The target is an ApeA N-terminal domain-containing protein from Pseudomonadota.

Target sequence: MDDLNDFYRNITFFKEYDGNSFIGRWLDYSEWNDFEYFKLEKSLLNIARMYSEKGELEQDILIGVMRIIELMMVSNWGRFEINDLDIYARYERFKYVLARLFFKEDIFLDEFDCQPKIKK

Starting antibody Fv, with heavy (HC) and light (LC) chains each numbered sequentially: VH: QITLKESGPTLVKPTQTLTLTCTFSGFSPSIRQPFDSWIRQPPGKALEWLASIFRNDKKYNNPSLKSRLTVTKDTSKNQVVLTMTNMDPVDTATYYCARDVIDLEKLFDYMIWGQGTLVTVSS VL: DIQMTQSPSSLSTSVGDRVTITCRASQDIYNFLAWYQQKPGKAPKLLIYAASTLLSGVASRFSGSGSGTDFTFTISSLQPEDVATYFCQQDYGNYDTFGQGTKLEIK

Predicted starting complex, target first:
Amino acid sequence: MDDLNDFYRNITFFKEYDGNSFIGRWLDYSEWNDFEYFKLEKSLLNIARMYSEKGELEQDILIGVMRIIELMMVSNWGRFEINDLDIYARYERFKYVLARLFFKEDIFLDEFDCQPKIKK
Amino acid sequence: QITLKESGPTLVKPTQTLTLTCTFSGFSPSIRQPFDSWIRQPPGKALEWLASIFRNDKKYNNPSLKSRLTVTKDTSKNQVVLTMTNMDPVDTATYYCARDVIDLEKLFDYMIWGQGTLVTVSS
Amino acid sequence: DIQMTQSPSSLSTSVGDRVTITCRASQDIYNFLAWYQQKPGKAPKLLIYAASTLLSGVASRFSGSGSGTDFTFTISSLQPEDVATYFCQQDYGNYDTFGQGTKLEIK
């Protein structure tokens, strides 16, 4: 059993939506929060693994992923507030994870030169 | 419908401190508003960004004006306040407040501007 | 910070003429650039966002192009009501910066 709470907290359509999630802080503060981002990323990687293993996903997961992608397509990501972090590398990493979610392939993140900053 | 209105003195003497208030009204459920800004325009000249304040209280000031600027907010009153010290005749300008928004239905970012208030600095 | 350099600073031309205004950013801002029209005594009015997307209700004679650092605003056929100051604004960074503006007049 995989805990996808950090995924559902990021979807504006769902009652689990949390204004302090990665997406919530983005929309309300133009903030890229690394702590919340990597919690979301971990749940996305779990979704990719579940799909690779089982071949199927709940409809809610598909709706949520499509919403995140929709927001990413129109993102003014240059406005993200990150303390001395390479916002470009983080944004490209996020796009890469989303683009490969359903390929049933390993997702290799080593090429992205960014490390989580878990504080504040 | 979100609207902004600047208020404060229109005439200030040199060396005095200017305090301007931006009051926001209206609501749209599809709009997120991560930050607000103050921008000025001297007569016949370019727009100049002064300061911005985010909903999480992070603040940015135009470095060319150094420590003359303070921006604060009062969320209970839906207001953002600009304070500018040591006013000089060259600071005569129209002062605007603006709200940067994310429109979740139209999926783009834009600024909503106040009408502006002319502040004249003279003896 | 991200500096915007706009040219020309002023332009005087005739009704029906094609008008071209350029902006250059001090760094790559991708397509995060807006064009505004400002008439005397009024707040700026958004015409174009994302470098080339015309806001709903804006006349089709206005257009924008470019990406990265070099951007162009065009009025295909100048009309009398287009007399205004036009400026670009980057909305990529943490705060807004603006071009110097182009004052457009009719001869």
């Amino acid at each position: 059993m995989d805990d996808l709470n950090d995924f559902y907290r990021n979807i504006t359509f769902f009652k689990e939506y949390d204004g302090n999630s990665f997406i919530g802080r983005w929309l309300d503060y133009s903030e890229w929060n690394d702590f919340e981002y990597f919690k979301l990323e971990k749940s996305l990687l779990n979704i990719a693994r579940m799909y690779s293993e089982k071949g199927e996903l709940e409809q809610d997961i598909l709706i949520g992923v499509m919403r995140i992608i929709e927001l990413m397509m129109v993102s003014n990501w240059g406005r993200f507030e990150i303390n001395d972090l390479d916002i470009y590398a983080r944004y490209e990493r996020f796009k890469y994870v989303l683009a490969r979610l359903f390929f049933k392939e390993d997702i290799f993140l080593d090429e992205f030169d960014c490390q989580p900053k878990i504080k504040k | 419908q979100i609207t902004l209105k600047e208020s404060g003195p229109t005439l200030v003497k040199p060396t005095q401190t200017l305090t301007l208030t931006c009051t926001f009204s209206g609501f749209s459920p599809s709009i997120r508003q991560p930050f607000d800004s103050w921008i000025r325009q001297p007569p016949g000249k370019a727009l100049e960004w002064l300061a911005s304040i985010f909903r999480n209280d992070k603040k940015y000031n135009n470095p060319s004006l150094k420590s003359r600027l303070t921006v604060t907010k009062d969320t209970s009153k839906n207001q953002v306040v600009l304070t500018m010290t040591n006013m000089d005749p060259v600071d005569t300008a129209t002062y605007y407040c603006a709200r940067d928004v994310i429109d979740l239905e139209k999926l783009f970012d834009y600024m909503i501007w106040g009408q502006g208030t002319l502040v004249t600095v003279s003896s | 910070d991200i500096q915007m350099t706009q040219s020309p600073s002023s332009l005087s031309t005739s009704v029906g003429d094609r008008v071209t205004i350029t902006c250059r950013a001090s760094q790559d801002i991708y397509n995060f650039l807006a064009w505004y029209q400002q008439k005397p005594g009024k707040a700026p009015k958004l015409l174009i966002y994302a470098a080339s997307t015309l806001l709903s209700g804006v006349a089709s004679r206005f257009s924008g192009s470019g990406s990265g650092t070099d951007f162009t605003f065009t009025i295909s056929s100048l009309q009398p009501e287009d007399v205004a100051t036009y400026f670009c604004q980057q909305d990529y960074g943490n705060y807004d910066t603006f071009g110097q503006g182009t004052k457009l007049e009719i001869k």

All structures and binding outcomes here are computed predictions, not measurements.

## Step 1: HC P34F

What does HC P34F do to a CDR-H1 proline that rests against target Y29? Predicted affinity falls, and no reliable pose emerges. The loop may need proline's rigidity or lack room for phenylalanine.

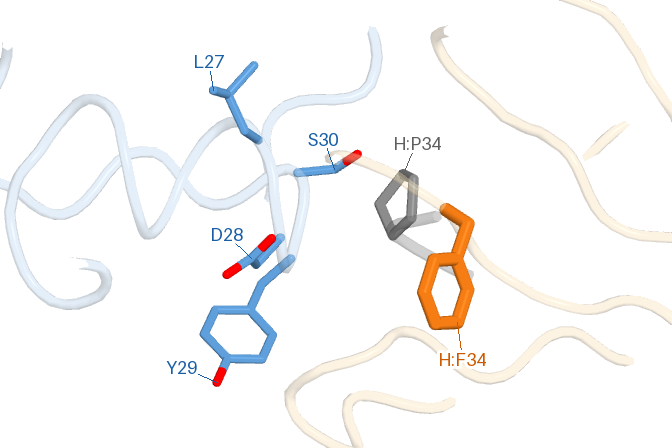
HC P34F overlaid on the earlier pose near target Y29 and S30, with the old side chain gray, the new one orange and target residues blue. Only one of the repeated predictions is pictured each time, with dashes for its possible hydrogen bonds; the text follows the consensus of the predictions, so the two can differ.

## Step 2: HC L107F/D109K

In CDR-H3, L107 touches target E70 and V74, and D109 touches target N76. How does HC L107F/D109K fare? It underperforms in silico, and its placement is uncertain. Either the added bulk or the reversed charge could be responsible.

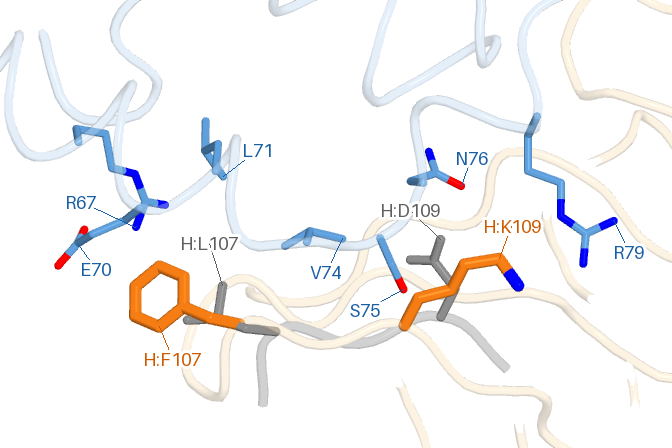
HC L107F/D109K beside target E70, V74 and N76.

## Step 3: HC L107T/F108L

HC L107 lies against target E70 and V74, while HC F108 has no lasting target contact. What follows from HC L107T/F108L?

The pair is superior by the score and becomes the best design so far. HC T107 hydrogen-bonds to target R67 and E70 and contacts E70, L71 and V74. HC L108 grazes target V74, and LC Y49 gains packing and a hydrogen bond there, though the salt bridge from HC D100 to target R79 is lost. A hydroxyl may suit this charged patch, but neither mutation is tested alone.

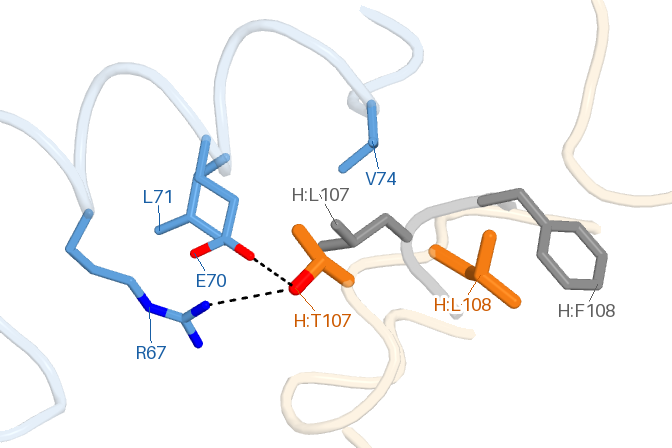
HC L107T/F108L with target R67, E70, L71 and V74.

## Step 4: HC P34V/M111E

What happens with HC P34V/M111E, when the proline contacts target Y29 and S30 and the methionine only brushes target R79? The predicted effect is strongly negative, with no dependable pose. Losing proline may loosen CDR-H1, or the new charge may disturb CDR-H3.

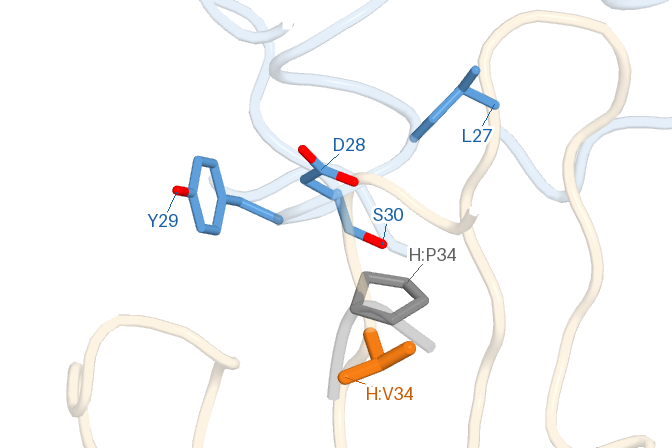
HC P34V overlaid on the earlier pose near target Y29 and S30.

## Step 5: HC T107L/LC Y30R

HC T107 hydrogen-bonds to target R67 and E70, and LC Y30 in CDR-L1 leans on target Y88. Does HC T107L/LC Y30R shift the prediction?

The score is essentially unchanged, and the pair is not kept. Leucine gives up the hydrogen bonds but still touches target E70 and V74. Arginine contacts target Y88 and Y91 but sits near target K95, so repulsion may offset the added packing.

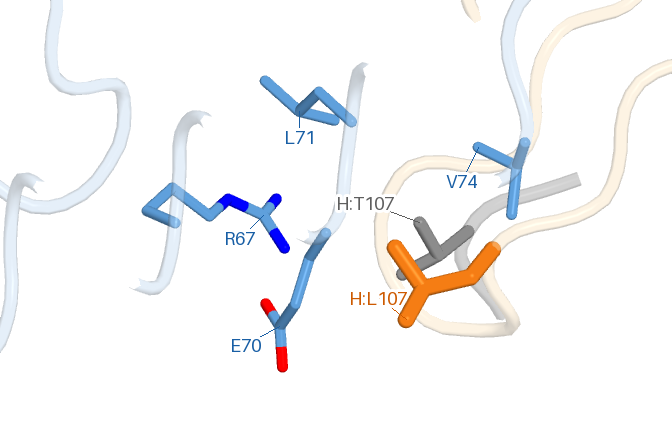
HC T107L with target R67, E70 and V74.

## Step 6: LC G93T

What does LC G93T do where a CDR-L3 glycine just reaches target G78? Predicted affinity rises, and the mutation is carried forward. The backbone of LC T93 hydrogen-bonds to target R79, and that of LC D91 to target N76 and R79. Threonine is less flexible than glycine and may hold the loop in a shape that suits these bonds.

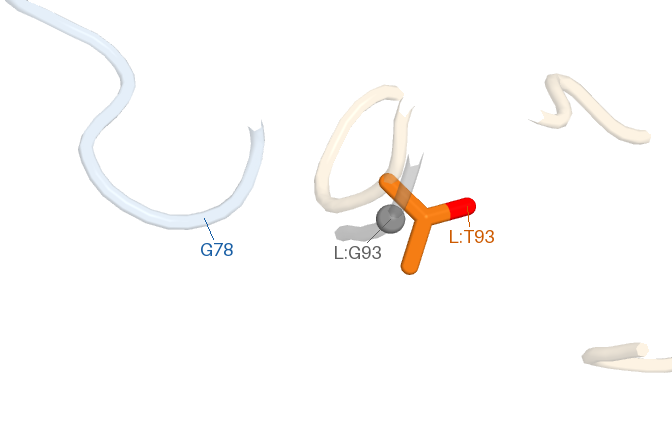
LC G93T near target G78, with the old binder overlaid on the new pose.

## Step 7: HC N56W/LC Y92I

HC N56 in CDR-H2 touches target Y29. LC Y92 lies on target W77 and G78 and shares a backbone hydrogen bond with target R79. How does HC N56W/LC Y92I compare?

It is far inferior by the score and cannot be placed reliably. Tryptophan may crowd its site, or isoleucine may be a poor substitute for a flat ring.

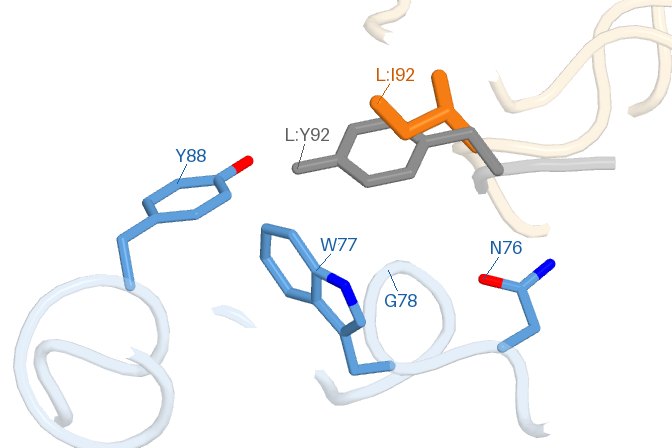
LC Y92I overlaid on the earlier pose near target W77, G78 and Y88.

## Step 8: HC L104I/T107L

HC L104 contacts target L27 and bonds through its backbone to target R67, while HC T107 hydrogen-bonds to target R67 and E70. What comes of HC L104I/T107L?

Predicted affinity holds about level, so the best design so far stays. Isoleucine adds contact with target L71, but the threonine's hydrogen bonds disappear, as do those from the LC D91 backbone. Gains and losses may cancel.

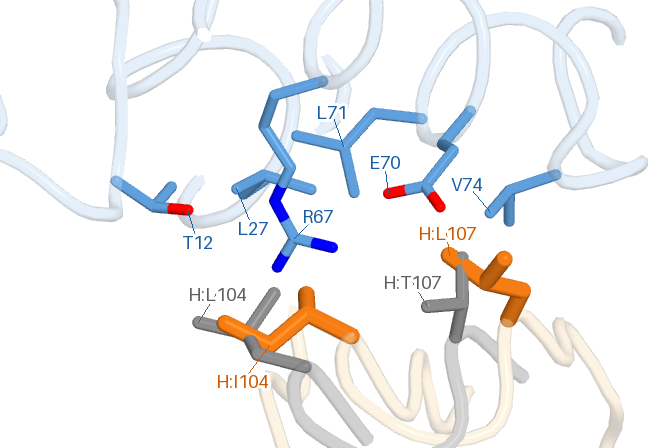
HC L104I/T107L with target L27, R67, E70 and L71.

## Step 9: HC L104I

And HC L104I alone, replacing the leucine against target L27? This variant underperforms in silico. Isoleucine keeps the backbone bond to target R67 but loses L27, perhaps because it branches closer to the backbone. Comparison with step 8 suggests that HC I104 works better alongside leucine than threonine at HC 107.

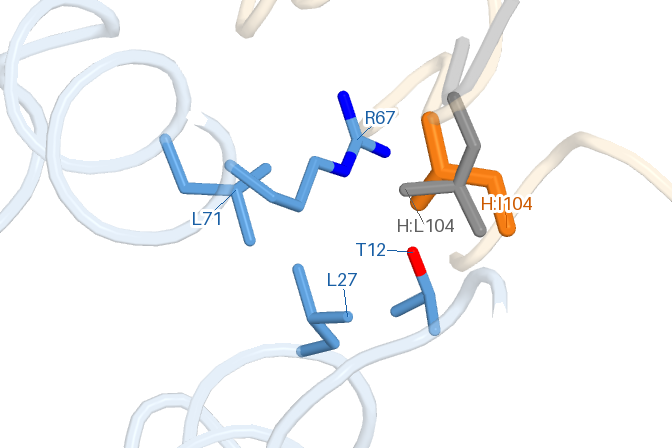
HC L104I with target T12, L27, R67 and L71.

## Step 10: HC T107L/LC Y92F

HC T107 bonds to target R67 and E70, and LC Y92 covers target W77 and G78. What is the effect of HC T107L/LC Y92F?

The predicted effect is positive, and both mutations are kept. Leucine retains packing against target E70 and V74, while phenylalanine preserves the tyrosine's contacts and adds target Y88. A ring without a hydroxyl may fit this aromatic patch better, although its contribution is not isolated.

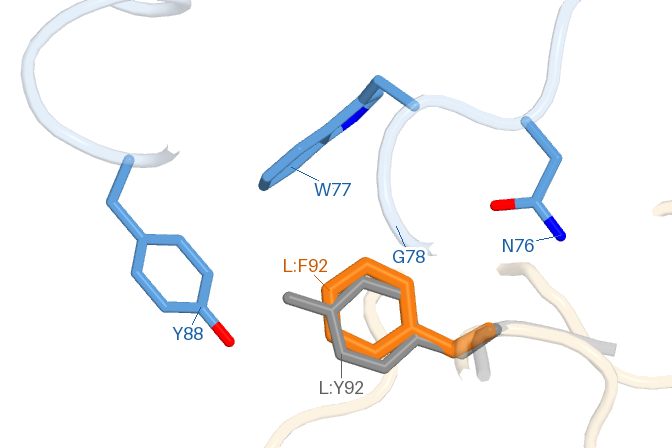
LC Y92F with target W77, G78 and Y88.

## Step 11: HC P34R/N56G

What if HC P34R/N56G replaces two residues that both rest on target Y29? Predicted affinity falls sharply. Arginine instead contacts target L27 and hydrogen-bonds to target S30, glycine hardly reaches Y29, and HC R32 loses its contact with L27. The new bond probably cannot repay the lost packing around target Y29.

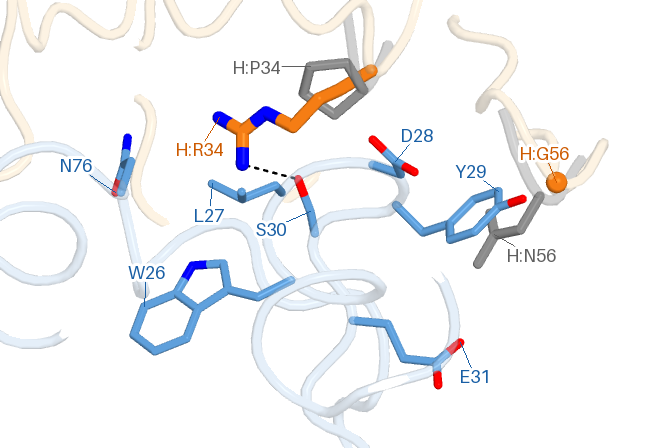
HC P34R/N56G with target L27, Y29 and S30.

## Step 12: LC Y49K

The framework residue LC Y49 now only skims target V74. How does LC Y49K fare? It is inferior by the score. Lysine makes no stable target contact, and the LC D91 backbone loses its bond to target R79. The tyrosine may help support the neighboring loops.

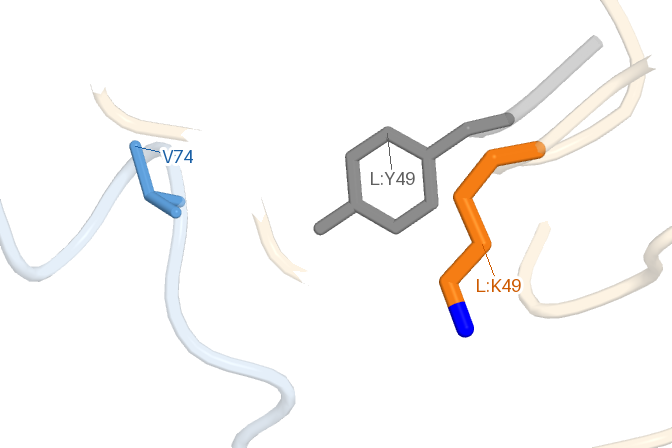
LC Y49K near target V74.

## Step 13: HC N56M

What does HC N56M change where asparagine meets target Y29? The predicted effect is negative. Methionine touches the same residue, so the contacts do not explain the result.

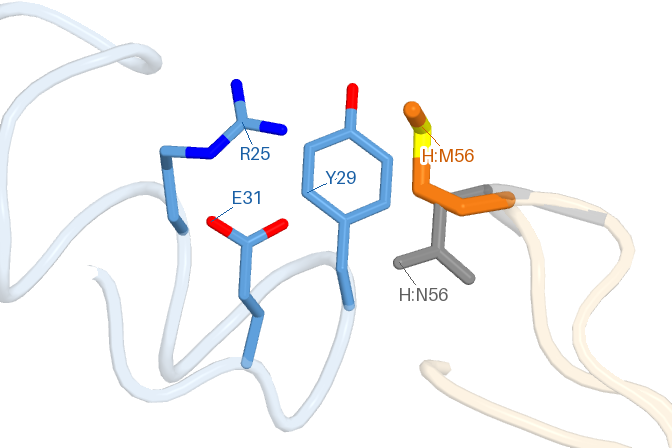
HC N56M with target R25, Y29 and E31.

## Step 14: HC L104I/D109N

HC L104 contacts target L27 and R67, and HC D109 now sits against target V74. Where does HC L104I/D109N rank?

It outperforms the best design so far in silico and replaces it. Isoleucine packs against target T12, L27 and L71 and keeps the backbone bond to R67. Asparagine retains target V74 and hydrogen-bonds to the backbone of target N76. LC D91 also gains a bond to N76, though two backbone bonds to target R79 are lost. Unlike aspartate, an amide side chain can donate a hydrogen bond, which may help here. Step 9 tests isoleucine in a different background, so the credit stays with the pair.

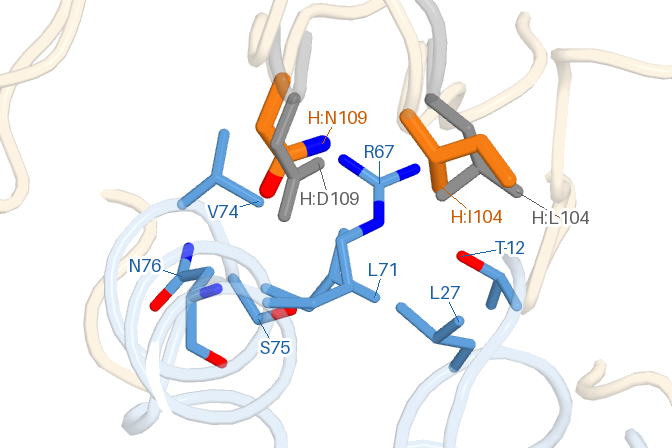
HC L104I/D109N with target T12, L27, L71, V74 and N76.

## Step 15: LC N94P

LC N94 lies against target R79 and hydrogen-bonds to its backbone. What does LC N94P bring? Predicted affinity falls. Proline touches target I82 instead, and the loss of the amide's bond is a plausible cause.

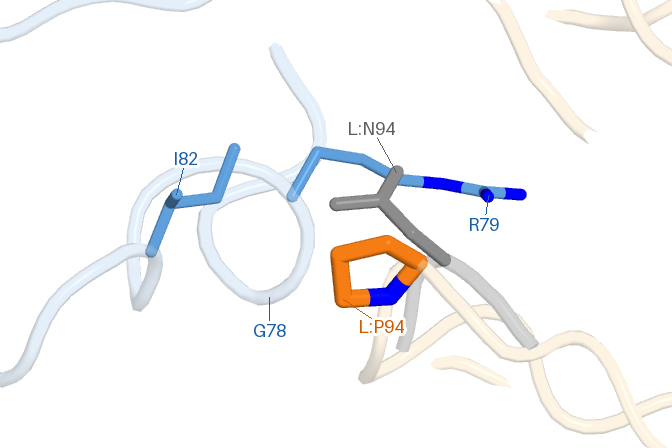
LC N94P with target G78, R79 and I82.

## The resulting design

The overall best is the design from step 14, which is far superior to the start by the score. It carries HC L104I/F108L/D109N and LC Y92F/G93T, with HC 107 back at leucine.

Final sequence: VH: QITLKESGPTLVKPTQTLTLTCTFSGFSPSIRQPFDSWIRQPPGKALEWLASIFRNDKKYNNPSLKSRLTVTKDTSKNQVVLTMTNMDPVDTATYYCARDVIDIEKLLNYMIWGQGTLVTVSS VL: DIQMTQSPSSLSTSVGDRVTITCRASQDIYNFLAWYQQKPGKAPKLLIYAASTLLSGVASRFSGSGSGTDFTFTISSLQPEDVATYFCQQDFTNYDTFGQGTKLEIK

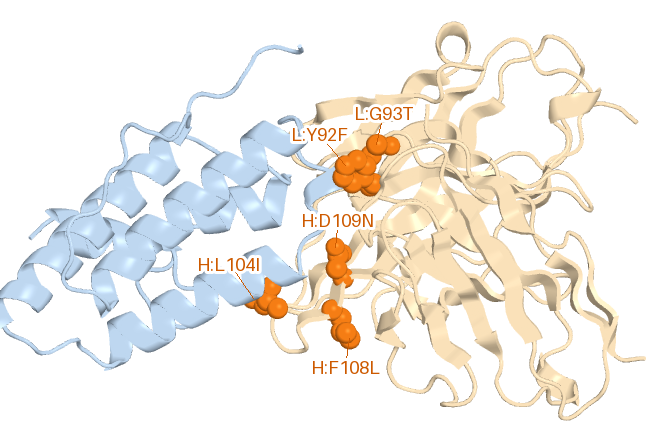
The whole final complex, with the target pale blue, the binder pale orange and side chains that differ from the start as orange spheres.

## What this target wants

Around target Y29, the predictions favor keeping proline at HC 34 and asparagine at HC 56. Complementary charges pair HC R32 and R55 with target D28, HC K58 with target E81, and LC D96 with target R79.

In CDR-H3, they favor a combination of aliphatic side chains at HC 104 and 107, facing target L27, E70 and L71, and a neutral amide at HC 109 beside target N76. Along target N76 to R79, they favor an aromatic ring at LC 92, threonine over glycine at LC 93 and a hydrogen-bonding asparagine at LC 94.

The predictions argue against methionine at HC 56, lysine at LC 49 and proline at LC 94. Replacing HC P34, enlarging HC 56 or 107, removing the ring at LC 92, and placing lysine at HC 109 or glutamate at HC 111 also look unfavorable, though that evidence comes only from paired mutations.